Designing a nanobody against a rhodanese-related sulfurtransferase

The target is a rhodanese-related sulfurtransferase from Pseudonocardia: MLNARATLLSPAEAAELVARDEAYLIDIRGAAAREEHGVVPAATVVDRNRLDRTFGRDSAERLDVAADPAKRVIVFCSSERGSGPVAERIARLGYPNVSHIEGGFAGWRAAELPTDAP

The starting nanobody, numbered sequentially along its chain, is: QVQLVESGGGLVQAGGSLRLSCAASRRNLILFTLAWFRQAPGKEREFVAKINMYSGTTTYGDSVKGRFTISRDKGKNTVYLQMDSLKPEDTAVYYCAARPIFYSGDIPEEYLYWGQGTQVTVSS

Predicted starting complex, target first:
Amino acid sequence: MLNARATLLSPAEAAELVARDEAYLIDIRGAAAREEHGVVPAATVVDRNRLDRTFGRDSAERLDVAADPAKRVIVFCSSERGSGPVAERIARLGYPNVSHIEGGFAGWRAAELPTDAP
Amino acid sequence: QVQLVESGGGLVQAGGSLRLSCAASRRNLILFTLAWFRQAPGKEREFVAKINMYSGTTTYGDSVKGRFTISRDKGKNTVYLQMDSLKPEDTAVYYCAARPIFYSGDIPEEYLYWGQGTQVTVSS
């Protein structure tokens, strides 16, 4: 799985890359998770069931976070178990620099990084 | 890439007030501390004030504490410096700067993005 394996970052590493404008941060959690646990204001919410539309190189619905396939995309879910497969799917759509976050949202919050309450 | 643009500088009498603005091109500054520095001719840049864009926590340099107030708007992409009780010693070019909230210093080397500056002149 060498080519499809997404890099796992600590929450602090992810936040620094985002702050330096070296990566986009993507929240792939469903609405229920955001309603229950809150949001990450530095992140763009993306529907994990519409990745082809969001990231597809031929998609008319491609988002700004997917405009440059060489720029790093960091995805997170409630935990890293959920975000790993999604990161690999995005990588297969032509994004060589996809990462996800150790501990997902829970790790981000435990590191005391910016969140907004539900 | 964050672009910062200062405005609001000008000429004001001692004892007067002036409000500076710093507008950022990036939509979300939640991971940043924004600060004001100033530089009088022939001097090094001096820390004036900073605000953590996530927590809202503010810190001031000793020379301006009690006279200057840093704040942000609701959108969090604009920062203000309200300058009251101005003195001729406050005459300088004022720079807006940004650094990640993870850095801890109040020295220019910790700041990644800088505006071009706005002149403030306080007359006697």

Every structure and binding effect described here is a computational prediction, not a measurement.

The first design combines Y54T in CDR2 with Y103F and Y113R in CDR3, and it ranks worse than the start. Originally, Y54 rests on target P114, while Y103 hydrogen-bonds to target R20 and Y113 to that residue's backbone. With all three tyrosines replaced, the nanobody cannot be placed reliably, and no single swap can be blamed.

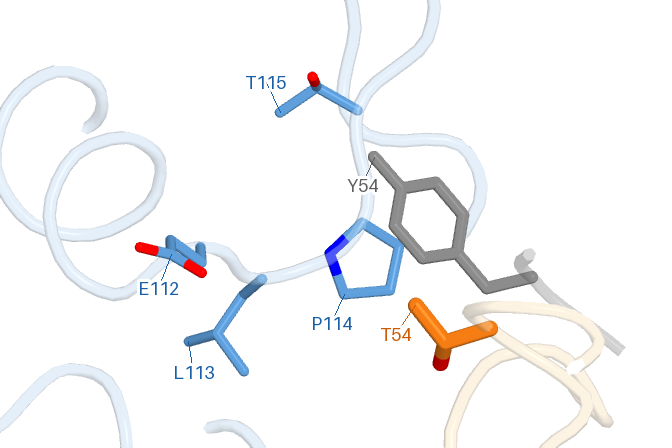
Y54T near target P114 and T115, with the old side chain gray, the new one orange and target residues blue. Only one of the repeated predictions is pictured each time, with dashes for its possible hydrogen bonds; some don't hold up in repeat predictions, and the text doesn't count them.

I30M, in CDR1, is predicted to destabilize the complex. I30 sits against target P41, A42 and P114. A flexible methionine may fit there less well than a compact, branched isoleucine, though its placement is too uncertain to tell.

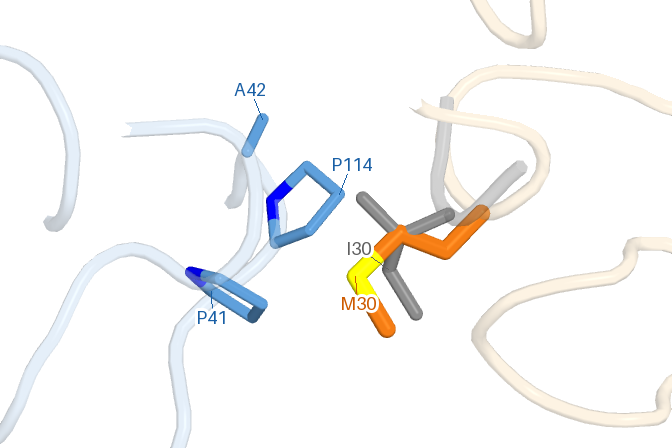
I30M with target P41, A42 and P114.

Y54R on its own is a predicted loss. Aromatic rings stack well on proline, so giving up the tyrosine at target P114 is a plausible cause. The arginine variant yields no dependable structure.

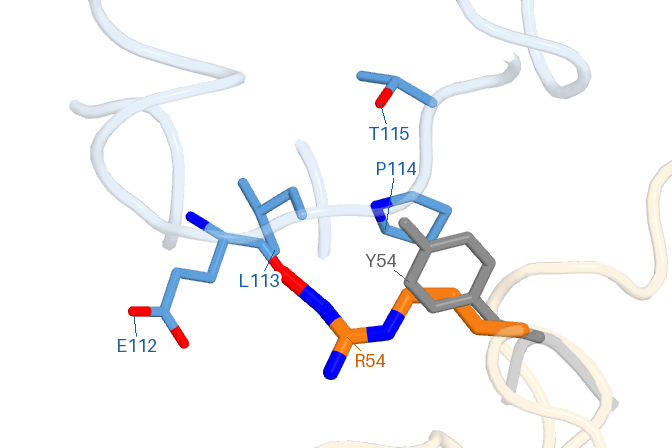
Y54R beside target L113, P114 and T115.

Pairing R99Q with P100I in CDR3 increases predicted affinity, making this design the incumbent, the best so far and the base for further swaps. Position 99 has no steady target contact before or after. P100 touches target A19, whereas isoleucine also reaches E16, which may explain the gain, although neither swap is tested alone. Elsewhere, binder L31 picks up target W108, binder F102 shifts from target A15 and E16 to A12, and binder N28 loses its hydrogen bond to the target's P41 backbone.

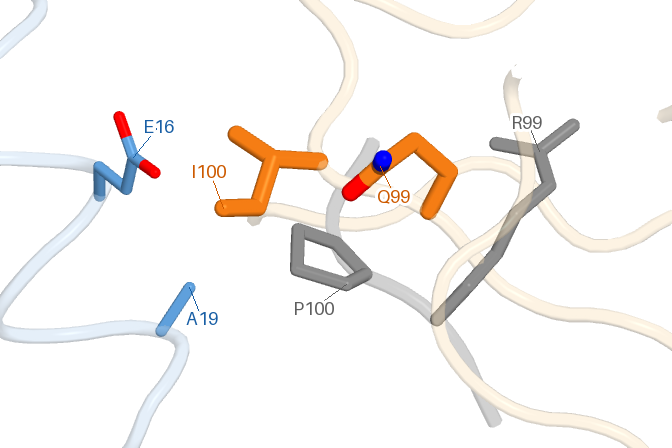
P100I and R99Q with target E16 and A19.

F102T, also in CDR3, brings a large predicted gain and is kept. The phenylalanine touches target A12 and L113. Threonine retains A12, while binder I101 takes up the contact with L113. Perhaps the smaller side chain lets the loop settle more comfortably against the target helix.

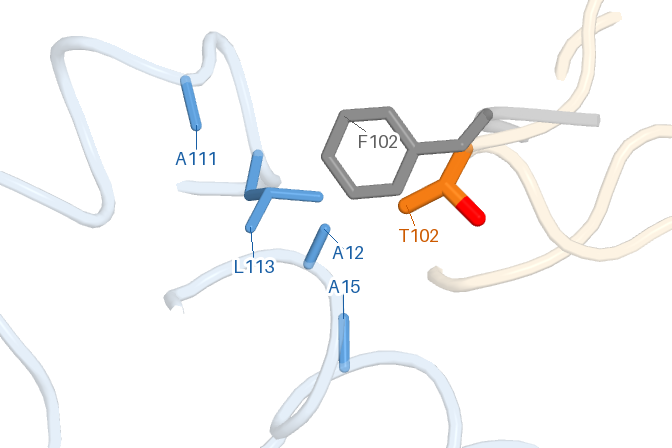
F102T among target A12, A15 and L113.

A design with Y54L, I101V and Y103L ranks far worse. In the incumbent, Y54 lies on target P114 and hydrogen-bonds to the T115 backbone, I101 covers target L113 and P114, and Y103 hydrogen-bonds to target E16. Leucine side chains cannot make those bonds and valine has less reach, so all three swaps may contribute. The new binding arrangement is unresolved.

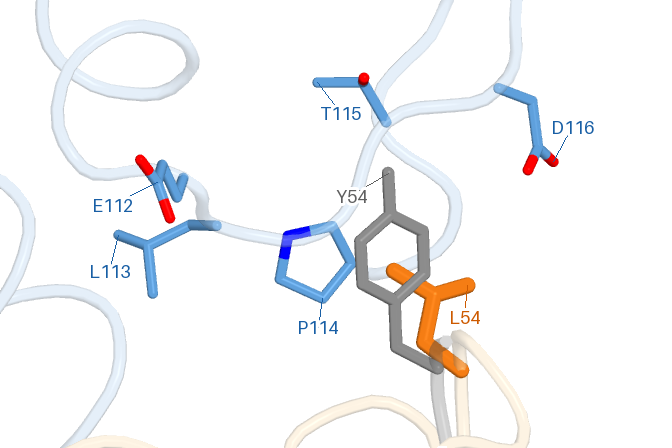
Y54L laid onto the earlier design's pose, near target P114 and T115.

Together, N28L, M53W and E109S are predicted to stabilize the complex, and all three carry forward. In CDR1, N28 only grazes target P41 and A42, whereas leucine makes a nonpolar contact with A42. Binder T102 now touches and hydrogen-bonds to target E16, and binder Y103 moves its bond from E16 to target R20. Positions 53 in CDR2 and 109 in CDR3 make no lasting target contact either way, but could contribute indirectly.

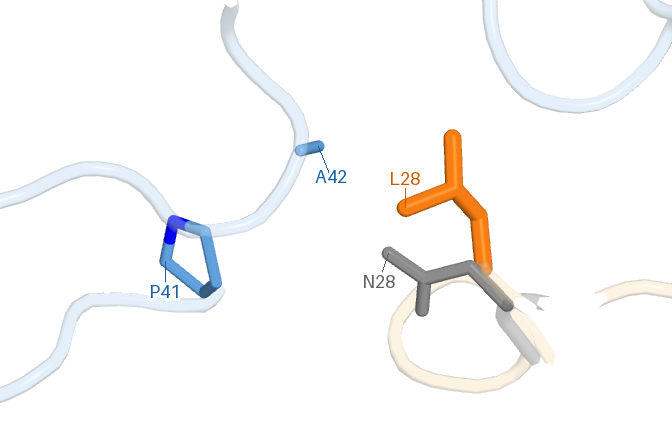
N28L next to target P41 and A42.

With L31F and I101R, predicted affinity decreases sharply. L31, in CDR1, nestles among target V18, A19, A42, W108 and P114, and I101 lies on target L113 and P114. A bulkier ring and a new charge could each disturb this hydrophobic patch, but there is no trustworthy structure to distinguish the two.

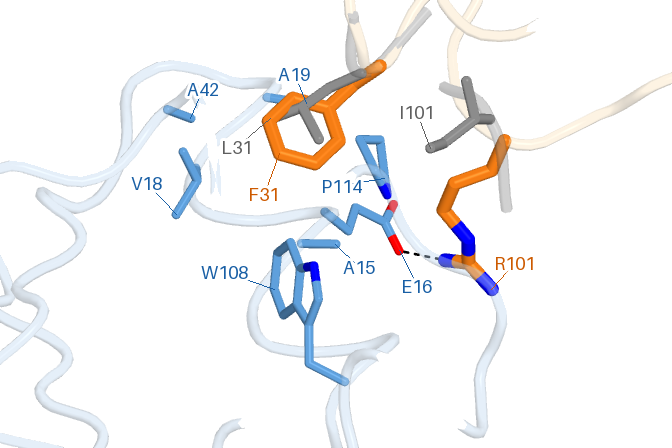
L31F and I101R with target V18, A19, A42, W108 and P114.

The single swap Y103R is predicted to be damaging. Tyrosine's hydrogen bond to target R20 gives way to a salt bridge with target E16, which also leaves the new positive charge close to R20. The repulsion and the lost bond probably outweigh the attraction.

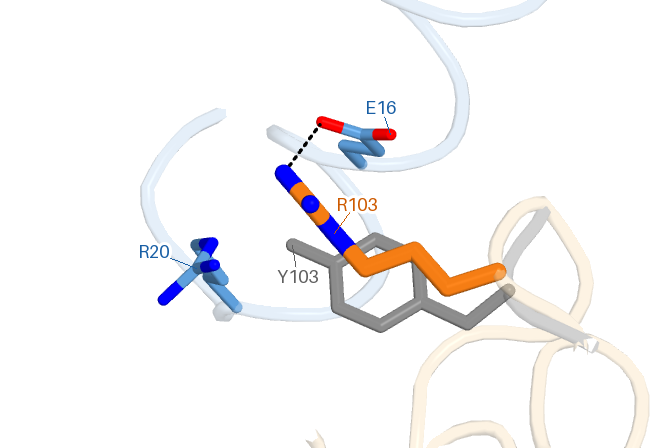
Y103R with target E16 and R20.

Combining L31I with Y54R gives a large predicted loss. The swaps alter both the leucine in the hydrophobic patch and the tyrosine at target P114 and T115, and no convincing pose emerges. Y54R alone costs less in the starting design, hinting that the branching at position 31 matters too, although the backgrounds differ.

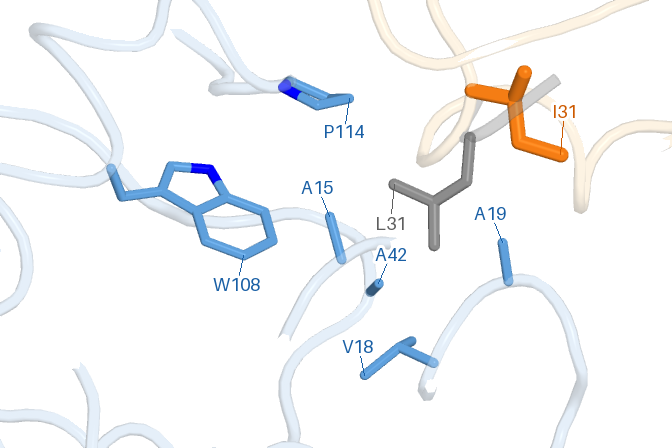
L31I among target V18, A19, A42, W108 and P114.

L31F with Y113F ranks worse than the incumbent. F31 keeps all of leucine's partners and adds target A15. Meanwhile, position 113 loses its faint contact with target A19 and R20, and binder Y103 loses its bond to R20. Either swap could be responsible, but an extra contact evidently does not guarantee a better design.

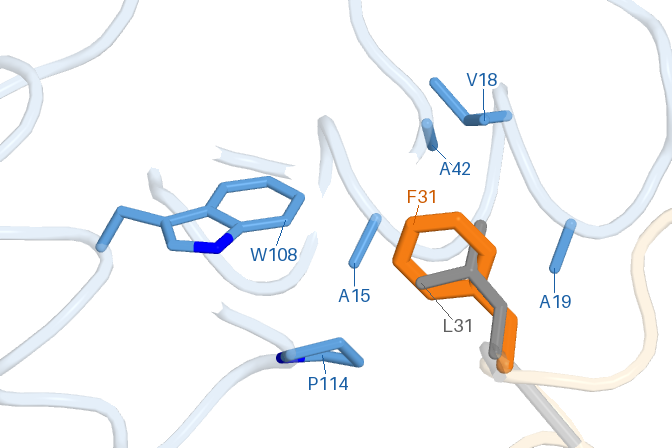
L31F among target A15, V18, A19, A42, W108 and P114.

L112E, in CDR3, is predicted to be tolerated, ranking about level with the incumbent, which stays. Leucine leans on target R20, and glutamate forms a salt bridge with it instead. The charge pair may only just repay the lost packing and the cost of shedding water.

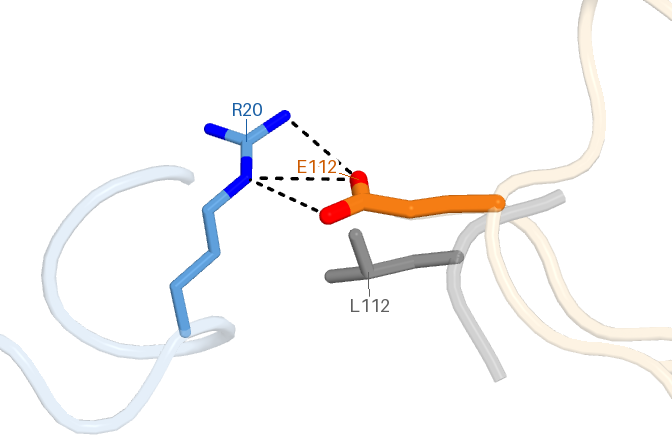
L112E beside target R20.

Predicted affinity decreases with Y54E. Glutamate keeps neither the contact with target P114 nor the bond to the T115 backbone, and binder Y103 lets go of target R20. Since both charges fare worse at position 54, the missing tyrosine is a likelier cause than the sign of the charge.

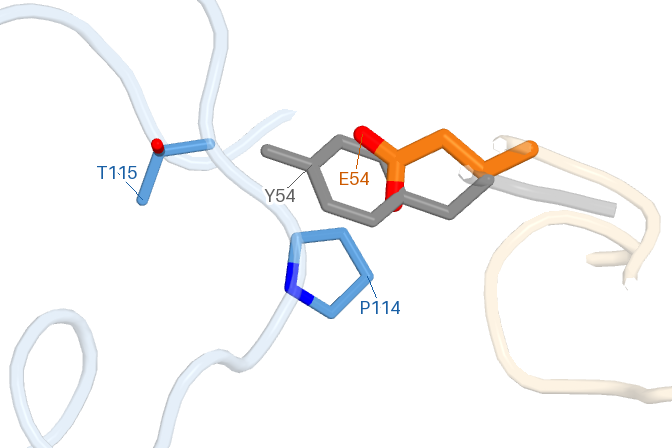
Y54E near target P114 and T115.

F32V, in CDR1, is predicted to destabilize the complex severely. F32 touches only target A19, yet the valine variant has no well-defined pose. That contact hardly explains so large an effect, and the ring may also support the nanobody's own loops.

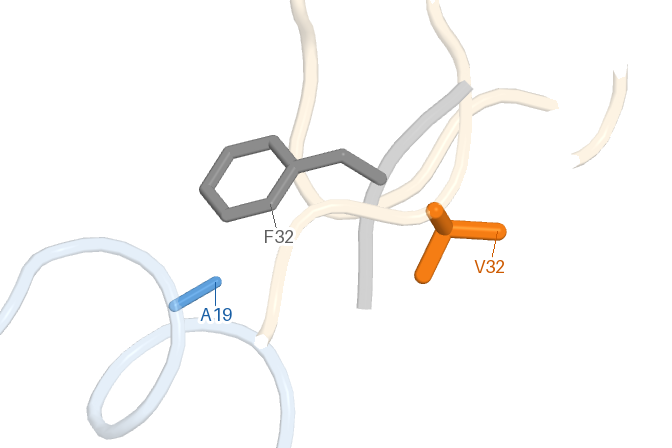
F32V laid onto the earlier design's pose, with target A19.

A design carrying I30T, F32N and L112F ranks far worse. Polar side chains replace I30, on target P41 and P114, and F32, on target A19, while a ring replaces the leucine at target R20. The resulting structure is uncertain. Losing F32 could account for much of the drop, given F32V.

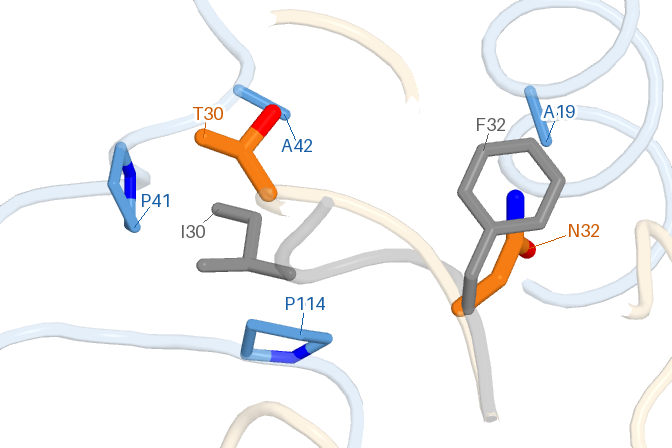
I30T and F32N laid onto the earlier design's pose, with target A19, P41, A42 and P114.

I30L plus L112F is a predicted loss. L30 keeps target P41 and P114 and adds A42, and F112 still lies against target R20. Binder Y54 gains a hydrogen bond to target D116, while binder Y103 trades its bond to R20 for packing against target E16. That trade may matter, but the contacts offer no clear explanation.

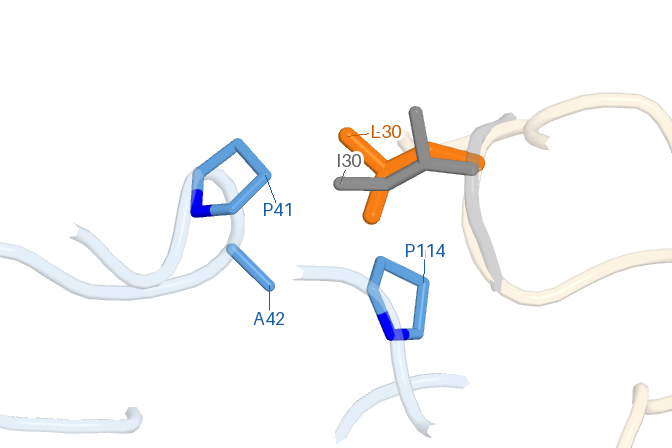
I30L with target P41, A42 and P114.

L28F with T102F is predicted to be highly damaging. Binder positions 28 and 31 both lose target A42. The restored F102 touches target A12, A15 and L113 but gives up threonine's bond to E16. A new salt bridge from binder R26 to target D21 and a hydrogen bond from binder Y103 to E16 do not make up the difference. This fits the earlier gain from F102T, though L28F may share the blame.

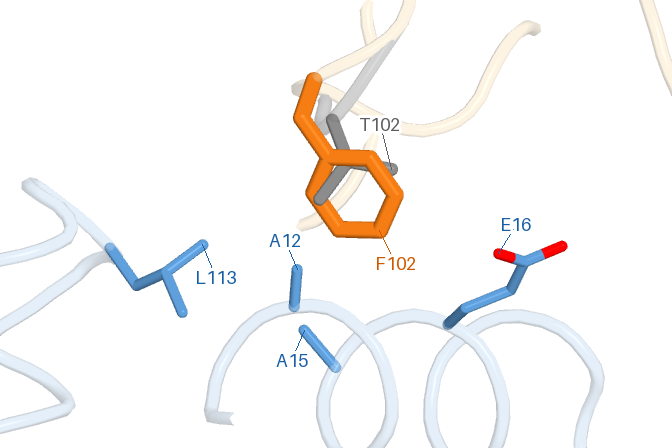
T102F among target A12, A15, E16 and L113.

The best design overall carries N28L, M53W, R99Q, P100I, F102T and E109S, ranks far better than the start, and has a confidently predicted interface: QVQLVESGGGLVQAGGSLRLSCAASRRLLILFTLAWFRQAPGKEREFVAKINWYSGTTTYGDSVKGRFTISRDKGKNTVYLQMDSLKPEDTAVYYCAAQIITYSGDIPSEYLYWGQGTQVTVSS

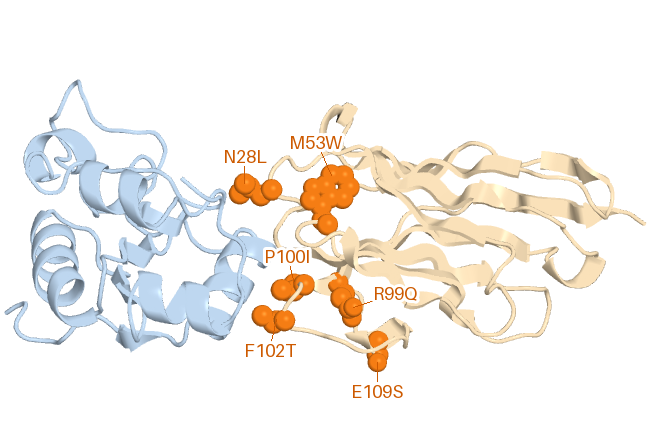
The final complex, with the target pale blue, the nanobody pale orange and side chains that differ from the start as orange spheres.

The predictions favor a binder that covers the target's nonpolar surface with closely fitting hydrophobic side chains. In CDR1, that means L31 among target V18, A19, A42, W108 and P114, flanked by L28 on A42, I30 on P41 and P114, and the F32 ring on A19. CDR2 contributes Y54, which both rests on target P114 and bonds to the T115 backbone. In CDR3, I100 lies along target E16, A19 and R20, and I101 covers target L113 and P114.

At the target's charged E16 and R20, the predictions favor neutral hydrogen-bonding partners: a small threonine at binder position 102, the clearest single gain, and tyrosine at 103. Position 112 accepts either leucine or glutamate. The swaps to avoid are phenylalanine at 102, arginine at 103, a charge at 54, methionine at 30 and loss of the ring at 32. Replacing L31 or I101 also looks risky, though that evidence comes only from combined swaps.